The binder, an antibody Fv, covered a mostly helical surface of a helix-turn-helix protein from Eubacteriales, where aliphatic side chains lay among acidic and basic ones. Every structure and binding effect described here was a computational prediction, not a measurement.

Target sequence: MDLDYKKIGVRVRTERKALNLSREKFAEIIDLSVNYVGQIERGEKRFSVDTICRISECLHSSLDYLIKGVDLPNTDKPASELSYLLDKCSKYETSLITDVVKVLIPRIKE

Starting design: VH: QVQLVQSGAEVRKPGASVKVSCKASGDSFSSYAFSWVRQAPGQGLEWMGSIRPSDGRTAYAQKFQGRVTITADESTSTAYMELSSLRSEDTAIYYCARGLGYLYFFGSWGKGTLVTVSS VL: DIQMTQSPSTLSASIGDRVTITCRASEGILNFLAWYQQKPGKAPKLLIYKASTLQSGAPSRFSGSGSGTDFTLTISSLQPDDFATYYCQQAFSKPFTFGGGTKLEIK

A model of the two together, with the target as the first chain:
Amino acid sequence: MDLDYKKIGVRVRTERKALNLSREKFAEIIDLSVNYVGQIERGEKRFSVDTICRISECLHSSLDYLIKGVDLPNTDKPASELSYLLDKCSKYETSLITDVVKVLIPRIKE
Amino acid sequence: QVQLVQSGAEVRKPGASVKVSCKASGDSFSSYAFSWVRQAPGQGLEWMGSIRPSDGRTAYAQKFQGRVTITADESTSTAYMELSSLRSEDTAIYYCARGLGYLYFFGSWGKGTLVTVSS
Amino acid sequence: DIQMTQSPSTLSASIGDRVTITCRASEGILNFLAWYQQKPGKAPKLLIYKASTLQSGAPSRFSGSGSGTDFTLTISSLQPDDFATYYCQQAFSKPFTFGGGTKLEIK
């Protein structure tokens, strides 16, 4: 089974940058070398399960997202899709979305 | 859950060395780092360093660099901390600790090893 | 090194009180913060990790909040078992550093 290491590397880099982590700081947090992290992000390295688990823990990103580019099954279900989208939001953004939903639900039920 | 069993209390004179052991049992995973944290009497907690048992990689707090050596024996799931050139200020309880996973949130702690340094 | 400033250093409170302990990091640490409880003669015990996640087995009256530099541990209704010393710890940058502790005493 061949993983798409270039796409995995892009997702790792994207999530790292979303946290405003330098490559150097990210490597320090997960106990990997800066060079190895760079190779992973460029898709140049067939990393171990241990390595991708370290990355997942630090970035708070699921293994399914990092490896496959989508979260676990049922992303086509409304509740699962909503949960996925909210996981990408800040606390402020989530609070705002929640406030909007609270206004909408009574109107929908009319 | 991992259980961490530490070696017994030690008494040393200034200038000597001490080596403390920490054996992991239960759900041991050699990829998770062992850390050493000390606490002087009536004082707070101080991280000294860590080791990843699978490959022996270490990290040390700058304060202890040159005096502390952390090692591990993966076959016995035992980590060791050796502190040299002991001073009276090194009198403390020395804890081994392990994270919940790969990050350094210490979910498992040994009972501590009292090291007393006195003339 | 990231300095963790914890306040207050000593807190007197009565059973049933709502208690708040604060921790400030000298630079941003995202949510890489843990809270520990330590009783005399015992090892520290993890209560909260990732700033707000309650450790398995920790009582639900404990909660954590904050991100970046300012963090709070809250005990919603103080119980006799909660009289202890509490430490925050950053897990963002080596050396991992602890706050100076908050000794919670019975009033």

Residues were numbered sequentially along each chain, not by an antibody convention. In the starting model, heavy-chain CDR-H3 lay against target D50, C53, R54 and E57 and reached target D31, which heavy-chain R52 and light-chain K94 also engaged. Light-chain CDR-L1 and CDR-L3 covered target L21, K25, E28 and I29. Each design was made from, and compared with, the current lead, initially this starting design.

The light-chain K50R variant had a higher predicted affinity than the current lead. In CDR-L2, the lysine had only grazed target E57 and H60, whereas the arginine hydrogen-bonded to the backbone of target E57 and C58 and rested against H60. Heavy-chain L103 also gained contact with target C58. A guanidinium group probably suited the exposed carbonyls at this helix end. The edit was carried forward.

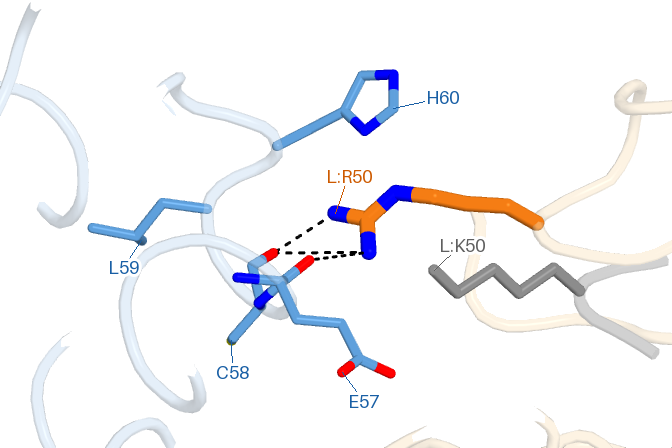
Light-chain K50R near target E57, C58 and H60, with the old side chain gray, the new one orange and target residues blue. Dashes in these pictures mark polar contacts in a single prediction; the description keeps to bonds found in a majority of the models.

Heavy-chain Y104H was expected to leave binding about as it was. The CDR-H3 tyrosine had lain against target D31 and hydrogen-bonded to it, while the histidine made no lasting contact, suggesting that this interaction was dispensable. The tyrosine was retained.

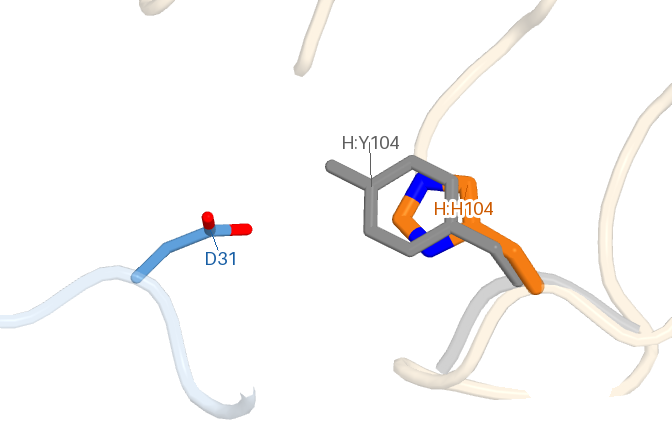
Heavy-chain Y104H near target D31.

For light-chain R50A, predicted binding moved downward. Alanine could not reach the backbone of target E57 and C58 and only brushed H60. With both lysine and alanine faring worse than arginine, the benefit seemed to need the guanidinium hydrogen bonds rather than positive charge alone. R50 stayed.

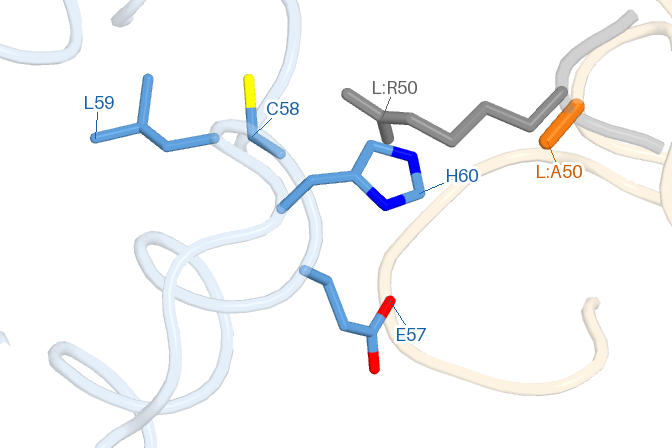
Light-chain R50A near target E57, C58 and H60.

With light-chain N31D, modelled affinity was higher than that of the current lead. Neither residue at this CDR-L1 position held a persistent contact with the target, but light-chain R50 gained a hydrogen bond to target H60, and light-chain S93 recovered one to target E28. The effect may have been indirect, perhaps through positioning of nearby side chains, although the contacts did not establish a cause. This design became the current lead.

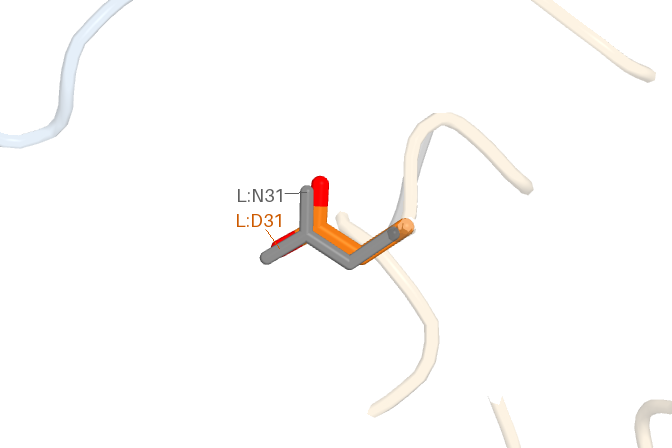
Light-chain N31D, with no target residue close enough to be drawn.

Heavy-chain G101Y was expected to weaken binding greatly. The CDR-H3 glycine had scarcely met target E57. The tyrosine pressed against it, and light-chain D31 gained a hydrogen bond to target H60, but heavy-chain Y102 and L103 lost their backbone hydrogen bonds to E57, and L103 left target C58. The added bulk probably displaced the loop, and the edit was dropped.

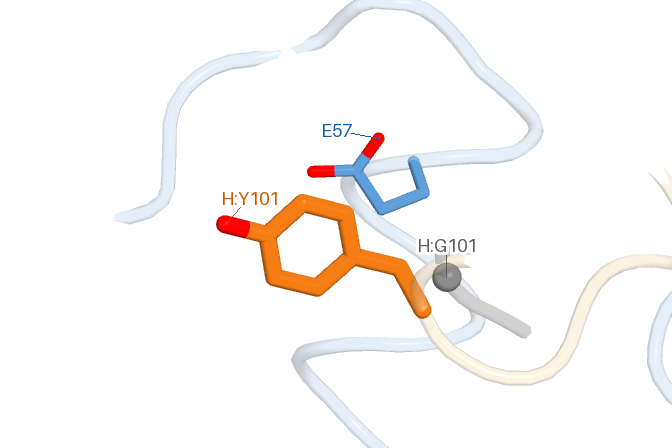
Heavy-chain G101Y near target E57.

For heavy-chain L103H, the predicted direction was steeply downward. The leucine had fitted against target E57 and C58, with its backbone hydrogen-bonded to E57, whereas the histidine kept only a glancing contact with E57. Light-chain S93 lost its bond to target E28, while light-chain D31 gained one to target H60. A polar ring appeared to be a poor substitute for the aliphatic side chain, which was kept.

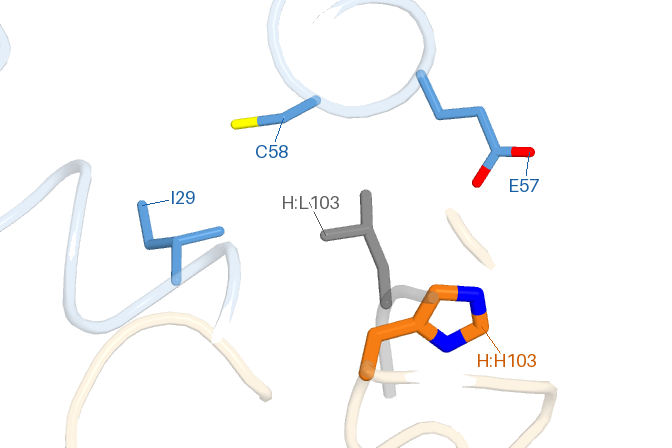
Heavy-chain L103H near target I29, E57 and C58.

Heavy-chain Y104H, now made on the lead carrying light-chain D31, gave about the same predicted affinity as that lead. The tyrosine's hydrogen bond and close contact with target D31 gave way to a faint touch, while heavy-chain R52 formed a salt bridge with that aspartate, possibly in compensation. The current lead was unchanged.

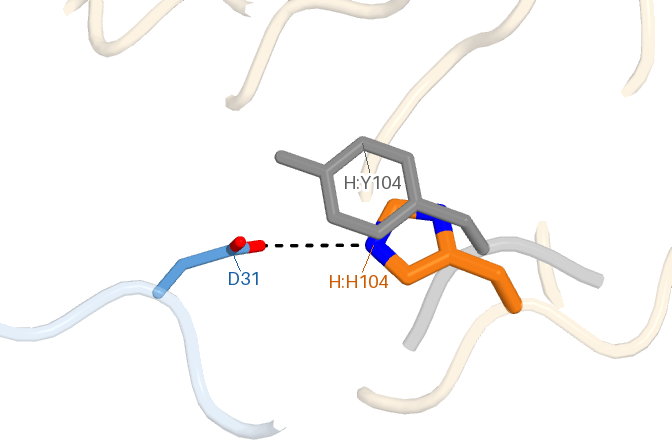
Heavy-chain Y104H near target D31.

Heavy-chain Y102D was expected to weaken binding severely. The CDR-H3 tyrosine had spanned target D50, C53, R54 and E57 and hydrogen-bonded to D50. The aspartate kept contact with R54 and the backbone bond to E57, but brought its negative charge close to that glutamate. Heavy-chain L103 lost its own backbone bond to E57, and heavy-chain R52 and R57 rearranged their contacts. Repulsion and reduced coverage were the likely causes, and the edit was discarded.

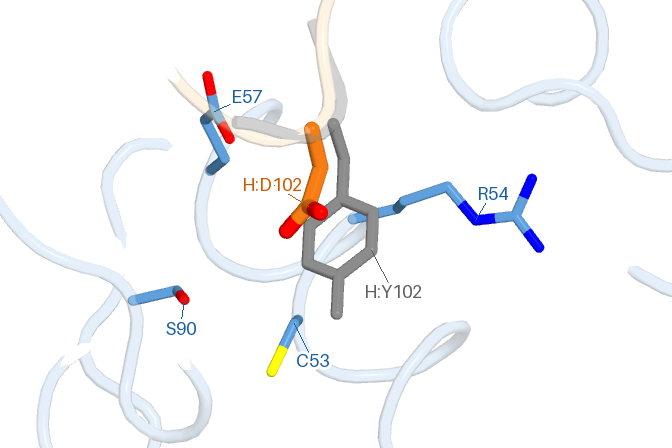
Heavy-chain Y102D near target C53, R54 and E57, with the old binder laid onto the new pose.

For heavy-chain Y102F, predicted binding showed no clear movement. Phenylalanine gave up the hydrogen bond to target D50 and the packing with E57, but still covered D50, C53 and R54 and kept the backbone bond to E57. The hydroxyl therefore seemed to add little. The current lead kept its tyrosine.

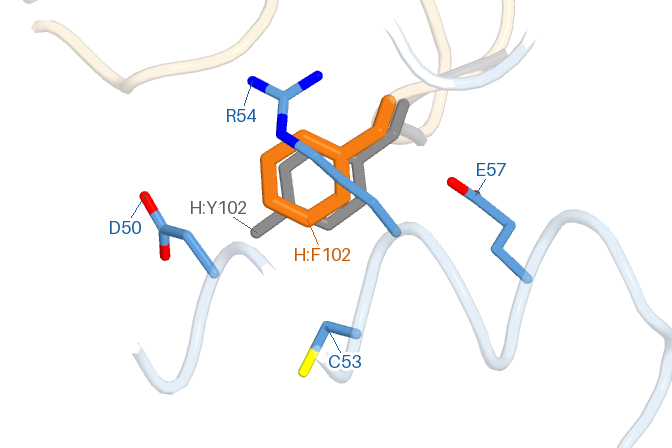
Heavy-chain Y102F near target D50, C53, R54 and E57.

The heavy-chain Y104V variant had a lower computed affinity than the current lead. Valine made none of the tyrosine's contacts with target D31, and light-chain R50 lost its hydrogen bond to target H60. Since histidine had been tolerated with little or no contact, losing D31 did not explain the result; a flat ring may have supported the loop better than a β-branched side chain. The edit was not kept.

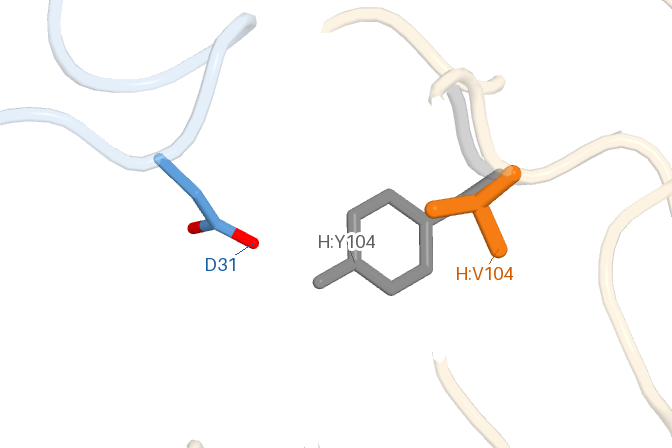
Heavy-chain Y104V near target D31.

Heavy-chain Y102K and Y104H together were expected to weaken binding. The lysine replaced the tyrosine's hydrogen bond to target D50 with a salt bridge and kept contact with R54 and E57, but left C53. The histidine hydrogen-bonded to target D31. Y104H alone had been about neutral, which pointed to the lysine or to the combination, though these favorable-looking contacts offered no clear explanation. The pair was set aside.

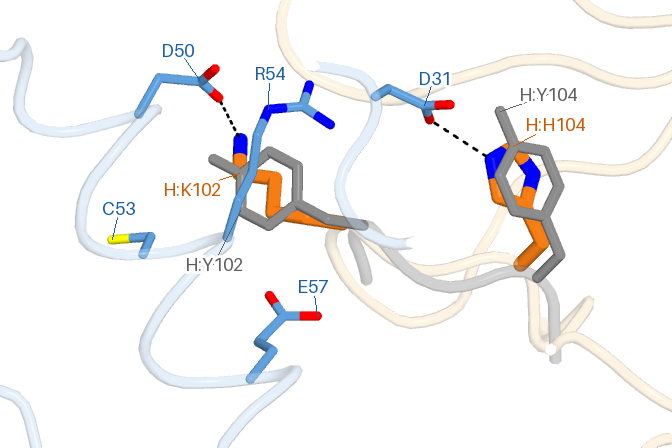
Heavy-chain Y102K and Y104H near target D31, D50, C53, R54 and E57.

For heavy-chain Y102W with L103K, the predicted direction was downward. The tryptophan left target D50 and C53 and reached I29, I30 and C58, while still touching R54 and E57. The lysine formed a salt bridge with target E57 in place of the leucine's packing and backbone bond. Heavy-chain Y104 also lost target D31, among other shifts. The loop appeared to have been reseated, but neither edit could be blamed individually, and neither was kept.

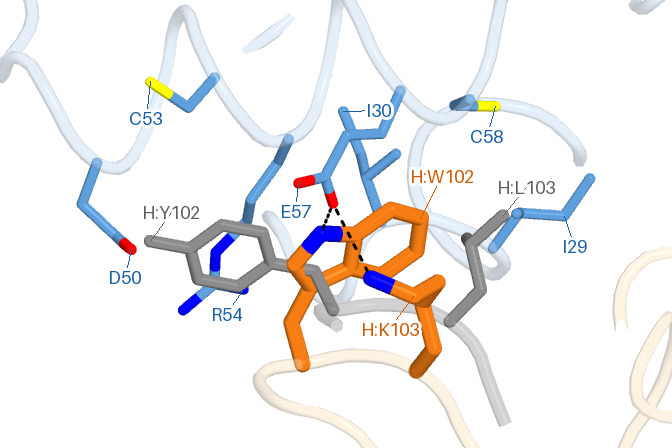
Heavy-chain Y102W and L103K near target I29, I30, D50, C53, R54, E57 and C58.

With light-chain L30T, modelled affinity was lower than that of the current lead. The CDR-L1 leucine had rested on target L21, whereas the shorter, more polar threonine only skimmed target L19. Heavy-chain R52 gained contact with target R54, which apparently did not make up for the lost hydrophobic pairing. The leucine remained.

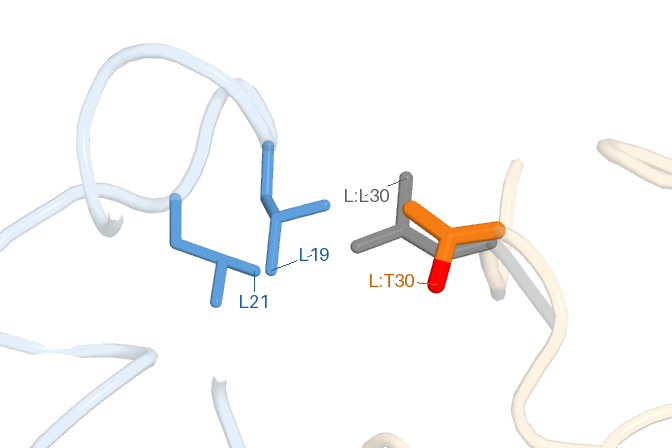
Light-chain L30T near target L19 and L21.

Light-chain F92E was expected to weaken binding sharply. The CDR-L3 phenylalanine had covered target L21, K25 and I29. Glutamate stayed against K25 and formed a salt bridge with it, but abandoned L21 and I29, and neighboring light-chain S93 lost its bond to target E28. An exposed ion pair was probably worth much less than the buried nonpolar surface, and the edit was dropped.

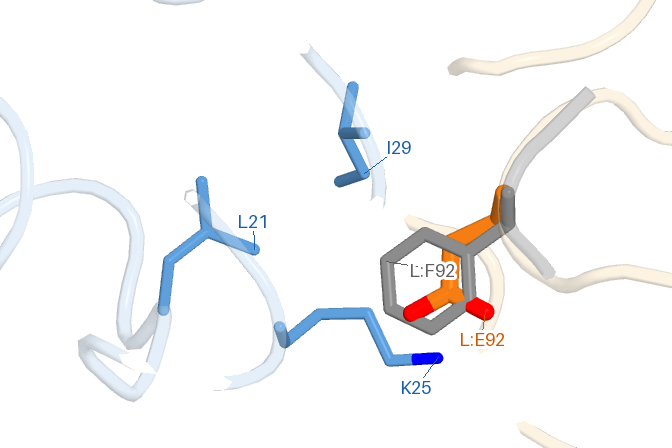
Light-chain F92E near target L21, K25 and I29.

For heavy-chain S31G, predicted binding stayed roughly level. This CDR-H1 serine had hydrogen-bonded to target D50 at the start but had no stable contact in the current lead. The glycine's backbone bonded to target R54, heavy-chain R52 and L103 gained contact with target R54 and I29 respectively, and light-chain S93 lost its bond to target E28. The serine side chain seemed unimportant, but it stayed.

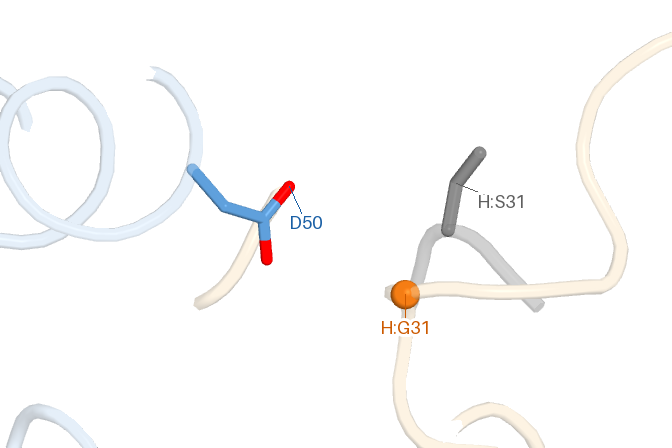
Heavy-chain S31G near target D50.

The heavy-chain G101L variant had a far lower predicted affinity than the current lead. Like tyrosine at this position, leucine leaned on target E57, which glycine had hardly reached, and heavy-chain Y102 and L103 again lost their backbone bonds to it. The shared failure suggested that the loop needed glycine's small size or conformational freedom to approach E57 closely. G101 was retained.

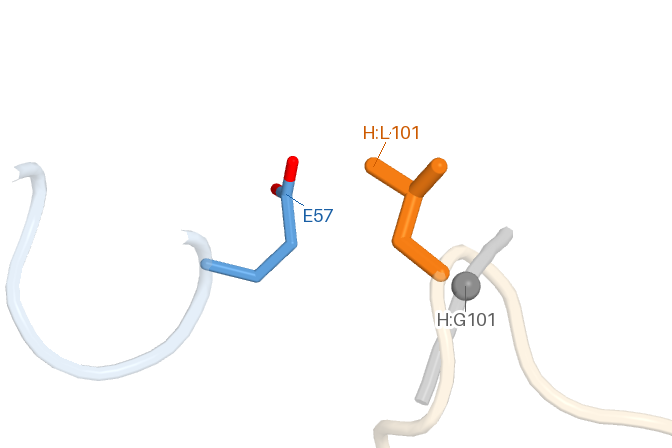
Heavy-chain G101L near target E57.

Light-chain F32D was expected to weaken binding greatly. The CDR-L1 phenylalanine had sat against target I29. With aspartate, the complex could not be modelled reliably, so no new contacts could be assigned. Placing a charge against a hydrophobic residue was a plausible but unconfirmed cause, and the edit was discarded.

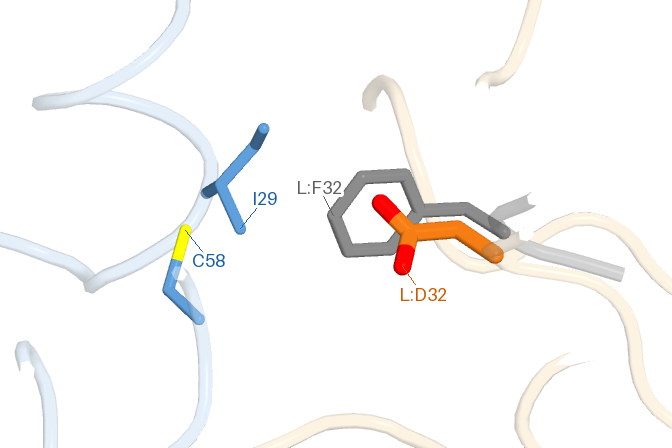
Light-chain F32D near target I29 and C58.

For heavy-chain R57P with Y102K, the predicted direction was upward. In CDR-H2, the arginine had only grazed target D31, and the proline made no lasting contact. Replacing the tyrosine, the lysine formed a salt bridge with target D50, lay along C53 and R54, and kept the backbone bond to E57. Heavy-chain R52 exchanged its bond to the backbone of target D31 for a salt bridge and packing, heavy-chain S31 met target D50, and light-chain R50 lost its bond to target H60. Proline may have stiffened CDR-H2, but it was never tried alone, and Y102K had fared worse with another partner, so the gain could be credited only to the pair. Both edits were carried forward.

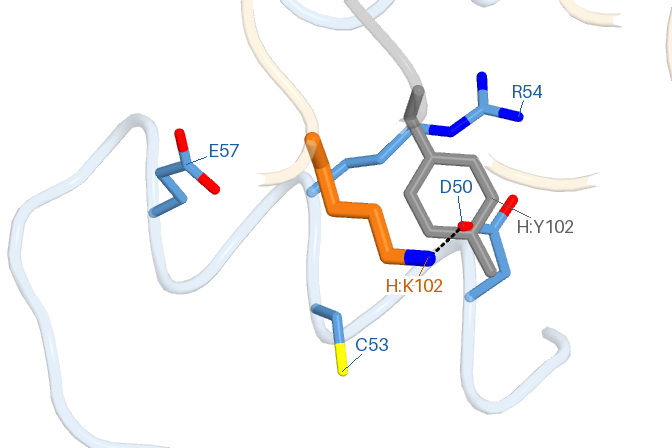
Heavy-chain Y102K near target D50, C53, R54 and E57.

This design was the best overall, combining light-chain N31D and K50R with heavy-chain R57P and Y102K. Its interface was modelled with confidence, and it was predicted to bind far better than the starting design.

Final design: VH: QVQLVQSGAEVRKPGASVKVSCKASGDSFSSYAFSWVRQAPGQGLEWMGSIRPSDGPTAYAQKFQGRVTITADESTSTAYMELSSLRSEDTAIYYCARGLGKLYFFGSWGKGTLVTVSS VL: DIQMTQSPSTLSASIGDRVTITCRASEGILDFLAWYQQKPGKAPKLLIYRASTLQSGAPSRFSGSGSGTDFTLTISSLQPDDFATYYCQQAFSKPFTFGGGTKLEIK

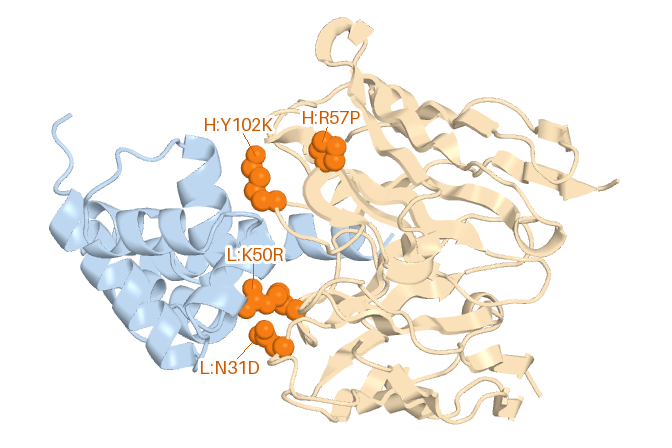
The whole final complex, with the target pale blue, the binder pale orange and side chains that differ from the start as orange spheres.

Overall, the predictions favored nonpolar cover of target L21, I29 and C58, supplied by light-chain L30, F32 and F92 and heavy-chain L103. Polar or charged replacements at these positions all fared worse, even when they formed a salt bridge. Around target E57, the predictions favored glycine at heavy-chain 101, apparently to preserve the backbone hydrogen bonds from positions 102 and 103, and arginine at light-chain 50 to engage the backbone of target E57 and C58. Aspartate was preferred to asparagine at light-chain 31, without a direct contact to account for it.

Heavy-chain 102 accepted tyrosine or phenylalanine over target D50, C53 and R54, while lysine was favored only alongside heavy-chain P57. Heavy-chain 104 tolerated either tyrosine or histidine, and in the final model target D31 was also held by heavy-chain R52 and light-chain K94, which were never varied. The changes to avoid, by these predictions, were bulk at heavy-chain 101, an acid at heavy-chain 102, valine at heavy-chain 104, and any trade of the hydrophobic contacts for polar ones.